# Tuning a nanobody against a phage tail collar protein

The target is a phage tail collar domain-containing protein from Alphaproteobacteria: MCLNPQTARAQVEPFIAQIATFGFNFCPNGWAPLNGQLIPINQNQALFALLGTYYGGNGTTNFALPTAKPIFSATGFPLTQCIALFGVFPSRN

The starting nanobody, numbered sequentially along its chain, is: QVQLQESGGGLVQAGGSLRLSCAVSGSISSILRLGWYRQAPGKQREFVASITVIDLISYRDSVKGRFTISRDNAKNTVYLQMNSLKPEDTAVYYCNAFSESPRDPTSVDNYWGQGTQVTVSS

In silico complex, binder last:
Amino acid sequence: MCLNPQTARAQVEPFIAQIATFGFNFCPNGWAPLNGQLIPINQNQALFALLGTYYGGNGTTNFALPTAKPIFSATGFPLTQCIALFGVFPSRN
Amino acid sequence: QVQLQESGGGLVQAGGSLRLSCAVSGSISSILRLGWYRQAPGKQREFVASITVIDLISYRDSVKGRFTISRDNAKNTVYLQMNSLKPEDTAVYYCNAFSESPRDPTSVDNYWGQGTQVTVSS
Repeated sequence: MCLNPQTARAQVEPFIAQIATFGFNFCPNGWAPLNGQLIPINQNQALFALLGTYYGGNGTTNFALPTAKPIFSATGFPLTQCIALFGVFPSRN
Repeated sequence: QVQLQESGGGLVQAGGSLRLSCAVSGSISSILRLGWYRQAPGKQREFVASITVIDLISYRDSVKGRFTISRDNAKNTVYLQMNSLKPEDTAVYYCNAFSESPRDPTSVDNYWGQGTQVTVSS
């Protein structure tokens, strides 16, 4: 019998632009921190197609990511908030 | 696979209005972002307005409150209503689209129209 030919879980890849909080102090590969930084369009065209310049940027060479407020665990450890740069495109309904 | 055709440009006096249209054909269901850019002689092409598939609308600061982007899905057309036009708005206006790539579901293809001239005289 072959191994599971489809994902038994709903999704192994995030949605592009999905925001997640991680228990470690960095964003994993394919994610970026939410510091409102400008990033280049030419290396991030999929994310730009969804966000445009809604959070800032010139819309020609760059655009901005959102800024998130810091989140802390009950013991005061900072939790890392990140946005997915890759993944599946979301759709409404 | 996406084709864009602009129309509606022309000569108008300062303070006047124009409505640009961009007819969209081809793989319409794959379109993620539609927008308008402009290029004046001797300058770089610059962003004007856009609308994404998740209904995020953005404008260049210098056109906010004067320009409105909208879409008519029945006609597969995106519009740029330009009011209170100024001589600095003189440029060739280009329709732009980002669509899902048919070969790579995590990447996009970028399409441009041929442009339509807008001239605002004082």

Every structure and every effect on binding described here comes from computation, not experiment.

## S58F

What's the call on S58F: keep, cut or indifferent? Cut, as predicted binding falls sharply against the starting design, our baseline. The binder's Ser58, in CDR2, rests against target Thr53 and hydrogen-bonds to the backbone of Tyr54. Phenylalanine loses the hydroxyl and adds a bulky ring, which may explain why no reliable pose emerges.

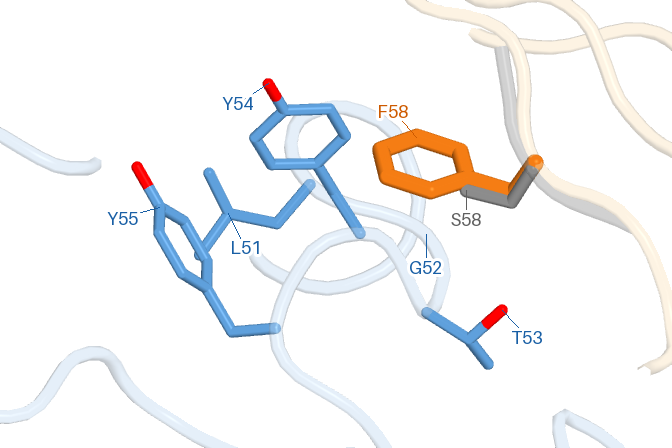
S58F laid onto the baseline's pose near target Thr53 and Tyr54, with the old side chain gray, the new one orange and target residues blue. Here and below, any dashes link polar atoms that lie close in one sampled model; the text follows the consensus of the predictions, so the two can differ.

## S58R

What happens to binding when the nanobody carries S58R? It probably deteriorates badly, and the variant's placement is uncertain. Arginine can donate hydrogen bonds, but it seems too long to take over serine's close approach to the target's Tyr54 backbone.

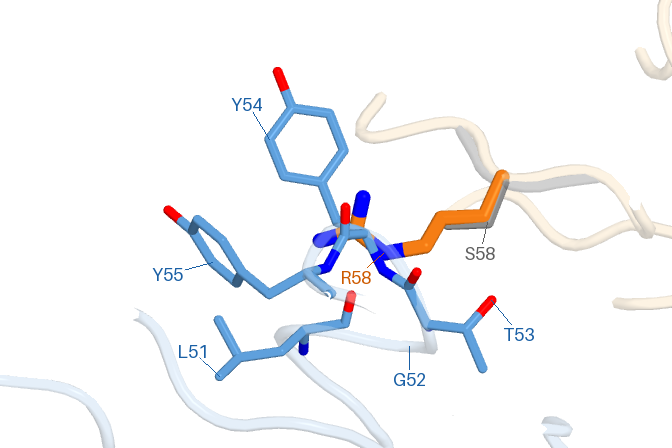
S58R laid onto the baseline's pose near target Gly52, Thr53 and Tyr54.

## E100W+P105V

Does E100W+P105V compromise recognition of the target? Yes, severely, in the prediction. In CDR3, Glu100 lies against target Phe89, while Pro105 only grazes it. The variant has no dependable pose. Tryptophan could be too large, or losing proline could loosen the loop, but the pair doesn't separate these possibilities.

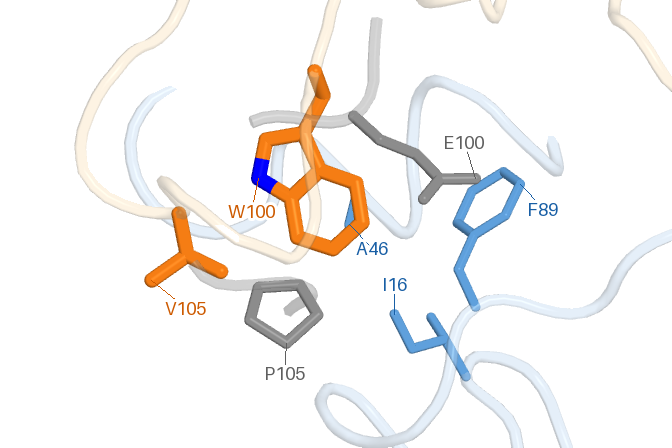
E100W+P105V with target Ile16, Ala46 and Phe89.

## I57T+P105N

How does I57T+P105N affect affinity? Predicted affinity decreases, and the binding mode becomes unclear. The binder's Ile57, in CDR2, only brushes target Tyr54, much as Pro105 does Phe89. Such light contacts don't explain the loss, though either replacement might alter the shape of its loop.

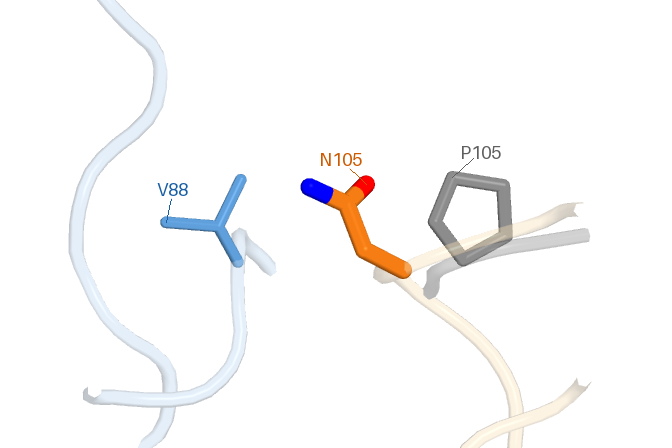
P105N with target Val88.

## S58E

Keep, cut or indifferent on S58E? Cut, since modelled binding is far worse and no convincing complex forms. Glutamate brings a negative charge to where serine met target Thr53 and Tyr54. With an aromatic ring and both charges faring poorly, the likely common problem is extra size and the missing hydroxyl.

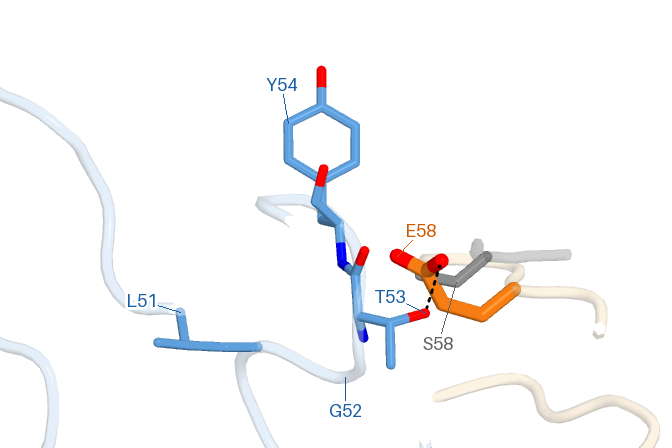
S58E with target Leu51, Gly52, Thr53 and Tyr54.

## L56W

What does L56W do to binding? It probably weakens it a great deal. Leu56, in CDR2, nestles against target Leu51 and Tyr54, a good hydrophobic match. Tryptophan is also hydrophobic, but the variant finds no settled pose, suggesting that its broad, rigid ring doesn't fit.

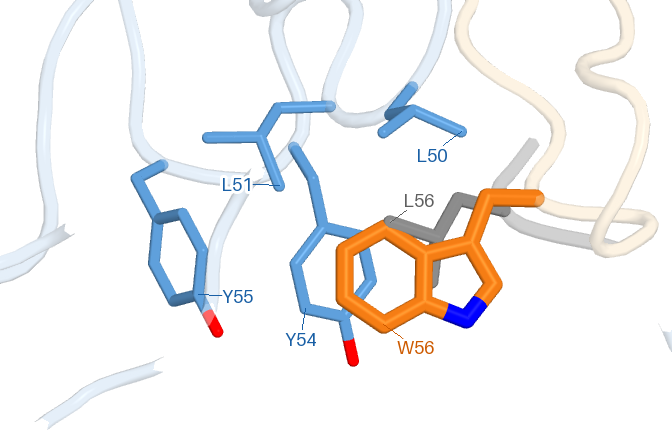
L56W with target Leu50, Leu51 and Tyr54.

## R33V+T106Y

Does recognition suffer with R33V+T106Y? Yes, it is predicted to suffer heavily, leaving the pose in doubt. Arg33 in CDR1 lies against target Phe48 and Ala49, while Thr106 in CDR3 skims Glu13, Ala46, Gly87 and Phe89. Valine may lack arginine's reach, or tyrosine may crowd the edge of the site.

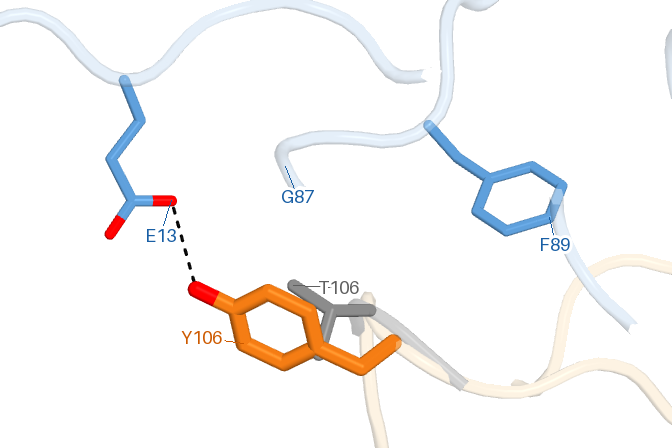
T106Y with target Glu13, Gly87 and Phe89.

## L56I+S58N

What is the effect of L56I+S58N on affinity? Computed affinity drops steeply, with no trustworthy pose. Isoleucine moves the branch point of the side chain facing target Leu51 and Tyr54, and asparagine enlarges the one bonded to Tyr54's backbone. Both look mild, but at least one seems to disturb a close fit.

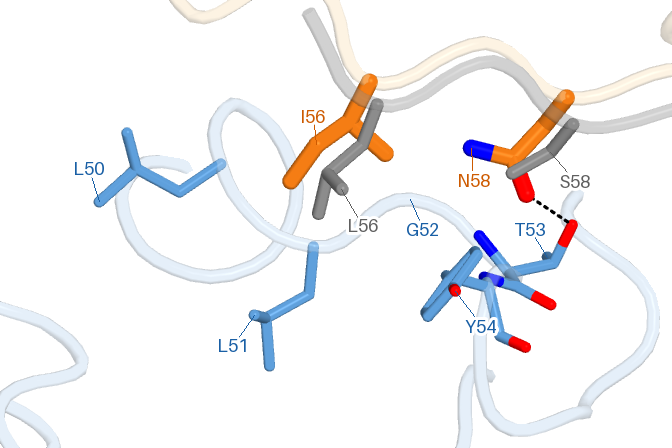
L56I+S58N with target Leu51, Thr53 and Tyr54.

## S107F+V108Q

What's the verdict on S107F+V108Q? Cut, because predicted binding is much poorer and the docking is unresolved. In CDR3, Ser107 hardly touches target Phe89, whereas Val108 sits against Gln45, Ala46 and Phe89. Glutamine is longer and more polar than valine, a plausible mismatch, although the added phenylalanine could also be responsible.

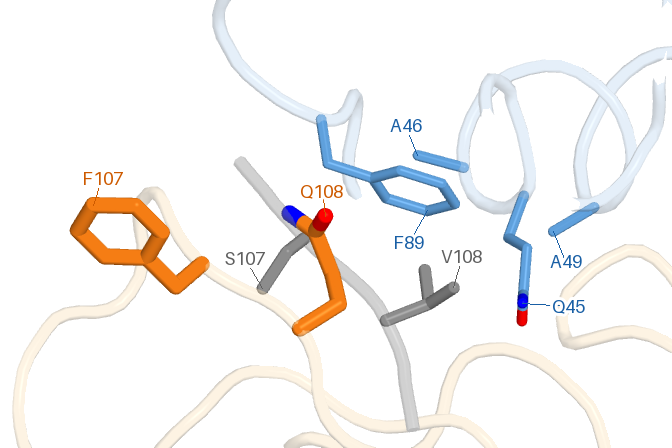
S107F+V108Q with target Gln45, Ala46, Ala49 and Phe89.

## V108L

How does binding respond to V108L? It probably deteriorates sharply, and the nanobody can't be placed with confidence. Leucine keeps valine's hydrophobic character while adding just one carbon. The space among target Gln45, Ala46 and Phe89 therefore appears to need a compact shape.

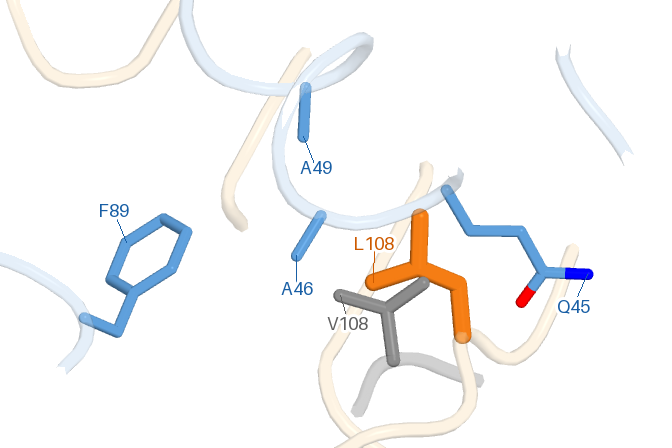
V108L with target Gln45, Ala46, Ala49 and Phe89.

## T52F+I54V

Does T52F+I54V compromise recognition? Yes, modelled recognition is far worse, without a clear pose. Both CDR2 residues press on target Leu50, and Thr52 also hydrogen-bonds to its backbone. Phenylalanine's side chain cannot make that bond, and valine offers less packing surface than isoleucine. Either could contribute.

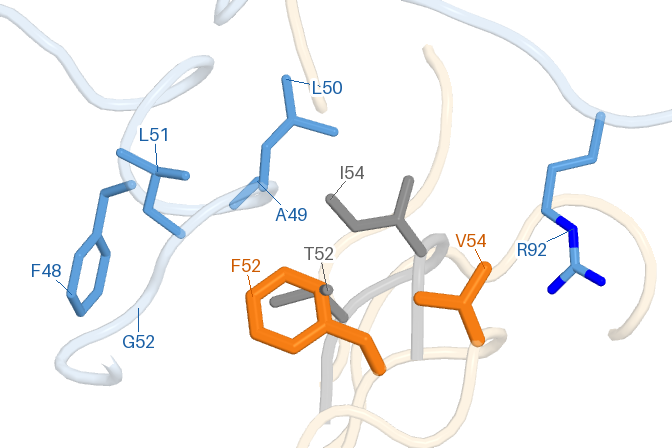
T52F+I54V with target Ala49, Leu50, Leu51 and Arg92.

## D55T

Where does D55T leave affinity? Predicted affinity decreases. Asp55, in CDR2, forms a salt bridge with target Arg92, whereas neutral threonine scarcely reaches that residue. Losing the charge pair is the likely cost, and the baseline is still the starting design.

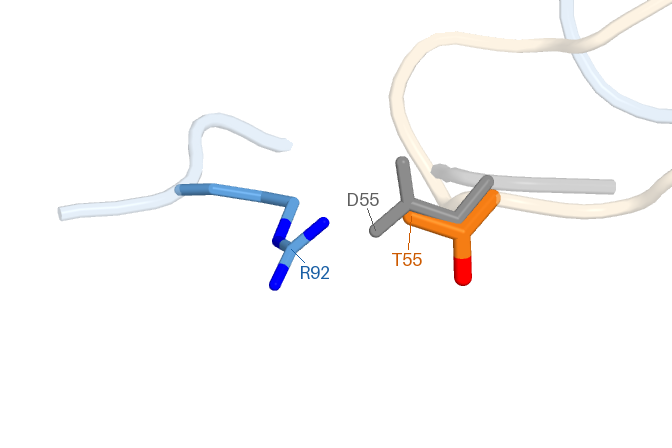
D55T with target Arg92.

## I31V+E100I

Keep, cut or indifferent on I31V+E100I? Keep, because predicted binding improves, making this the new baseline. Position 31 in CDR1 has no steady target contact with either side chain. Position 100 stays against target Phe89, now presenting a hydrophobic group in place of a charged one. That plausibly suits an aromatic ring better, though the gain belongs to the pair.

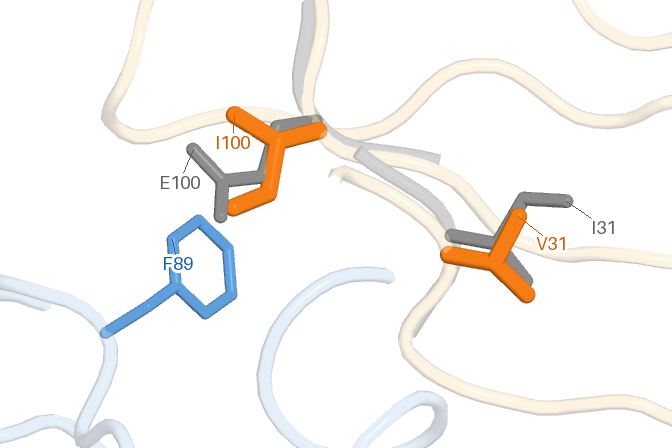
I31V+E100I with target Phe89.

## I100L

What happens to binding with I100L? It probably deteriorates relative to the new baseline, so isoleucine stays. Leucine still lies against target Phe89, so the contacts alone don't explain the difference. Isoleucine's branch next to the backbone may give a better fit or a steadier loop.

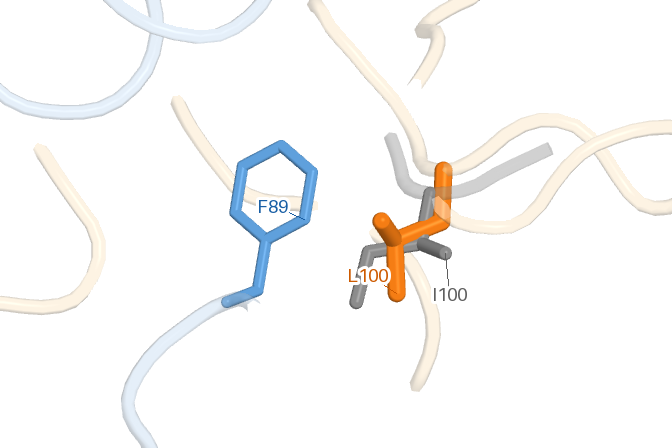
I100L with target Phe89.

## L56D

Does L56D impair recognition? Yes, the predicted damage is large, and no credible pose remains. Aspartate puts a short, charged group where leucine met target Leu51 and Tyr54. Taken with the tryptophan variant, this suggests the site needs both hydrophobicity and the right size.

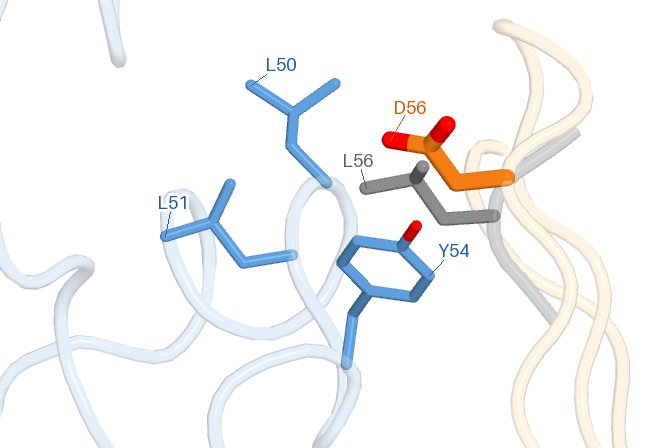
L56D with target Leu50, Leu51 and Tyr54.

## L32F

How does affinity change with L32F? It is expected to fall substantially, and the pose becomes unreliable. Leu32, in CDR1, contacts target Ala49 and Phe89. Pairing a ring with Phe89 sounds attractive, but there may be too little room beside the helix carrying Ala49.

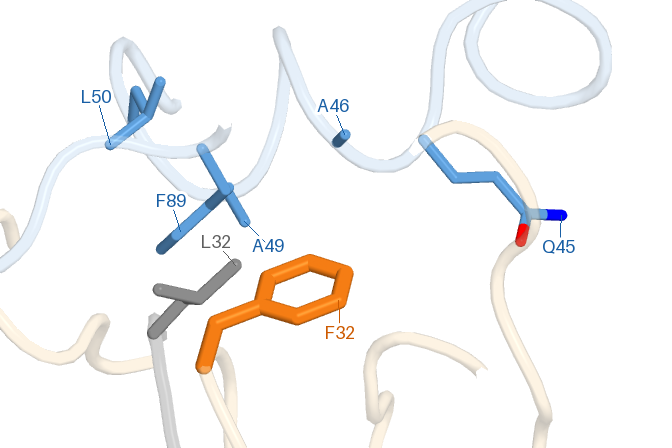
L32F with target Ala46, Ala49, Leu50 and Phe89.

## L32Y+I54R

What's the call on L32Y+I54R? Cut, as computed binding is far weaker and the complex is poorly defined. Tyrosine again puts a ring where Leu32 met target Ala49 and Phe89. In this baseline, Ile54 makes a backbone hydrogen bond to target Arg92, and arginine would bring a like charge nearby. Either replacement could hurt.

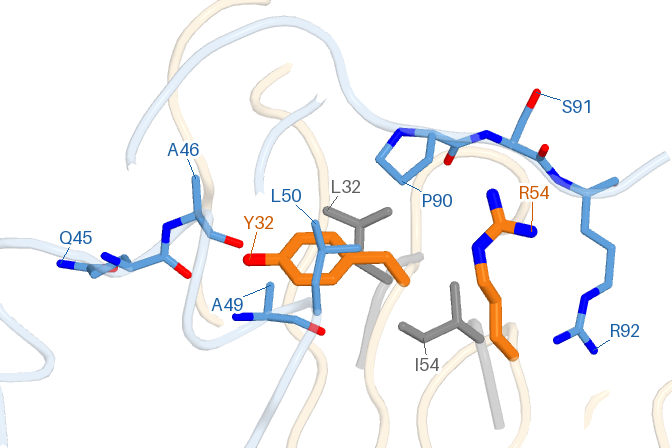
L32Y+I54R laid onto the baseline's pose near target Ala49, Leu50 and Arg92.

## I54L

What becomes of binding when the nanobody carries I54L? It probably improves, and the replacement joins the baseline. Where Ile54 made a backbone hydrogen bond to target Arg92, Leu54 instead packs against Leu50. Branching farther from the backbone may help leucine reach this hydrophobic partner.

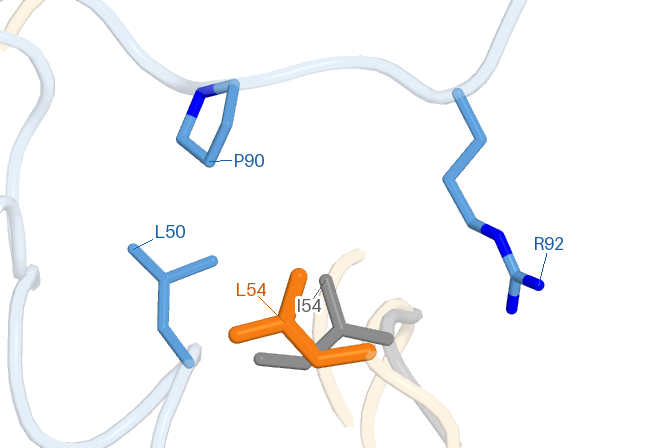
I54L with target Leu50, Pro90 and Arg92.

## F98M

Does F98M compromise recognition? No, predicted recognition improves, and the replacement is kept. Met98, in CDR3, contacts target Gln45, Phe48 and Ala49 just as Phe98 did, and the binder's Asn110 gains a hydrogen bond to Gln45. Slimmer, more flexible methionine may let the loop settle better against the helix.

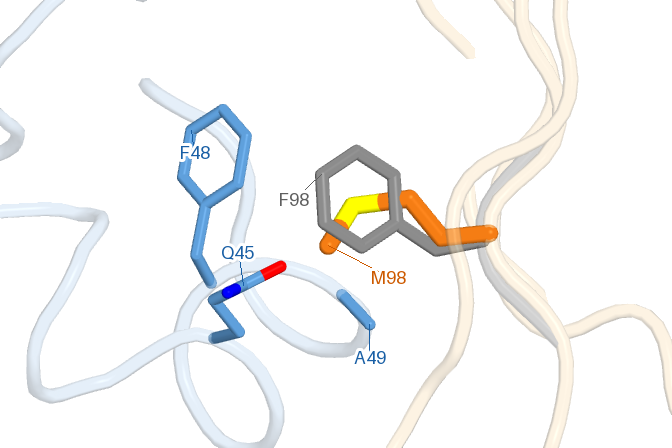
F98M with target Gln45, Phe48 and Ala49.

## The resulting design

The best design carries I31V+I54L+F98M+E100I. Its predicted binding is far better than the starting nanobody's, and its interface is modelled with confidence.

Its sequence is: QVQLQESGGGLVQAGGSLRLSCAVSGSISSVLRLGWYRQAPGKQREFVASITVLDLISYRDSVKGRFTISRDNAKNTVYLQMNSLKPEDTAVYYCNAMSISPRDPTSVDNYWGQGTQVTVSS

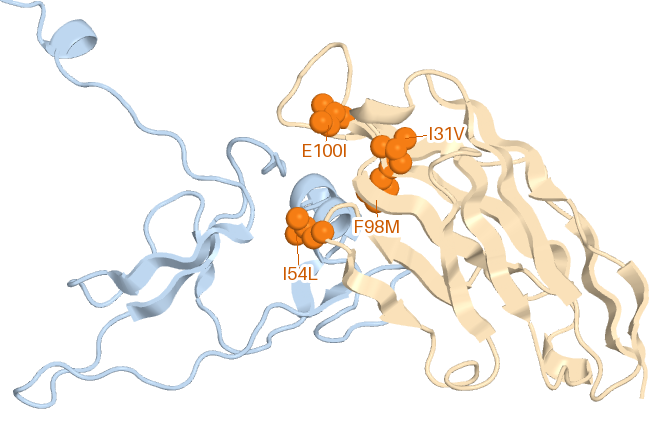
The final complex, with the target pale blue, the binder pale orange and side chains that differ from the start as orange spheres.

## What this target wants from a binder

The predictions favor closely fitted, medium-sized hydrophobic side chains around the target's Gln45 to Leu51 stretch and Phe89. The binder's Leu32 and Val108 each contact both that helical stretch and Phe89, while Met98 and Arg33 cover Phe48 and Ala49. Against Phe89, position 100 does better with isoleucine than leucine. The preference reverses at position 54, where leucine meets target Leu50 and, in the final model, also makes the backbone hydrogen bond to Arg92. Leu56 covers target Leu51 and Tyr54.

The favored polar contacts are just as specific: a small serine at 58 for the target's Tyr54 backbone, and a negative charge at 55 for Arg92. The final model also has Thr52 bonded to the target's Leu50 backbone and Asn110 to Gln45. Framework residues Tyr37 and Phe47, never varied here, hold the target loop around Gly59 and Thr60.

Above all, the predictions argue against extra bulk at binder positions 32, 56, 58 and 108, against aspartate at 56, and against removing the charge at 55. They lean toward modest replacements that preserve the existing contacts and refine their shape.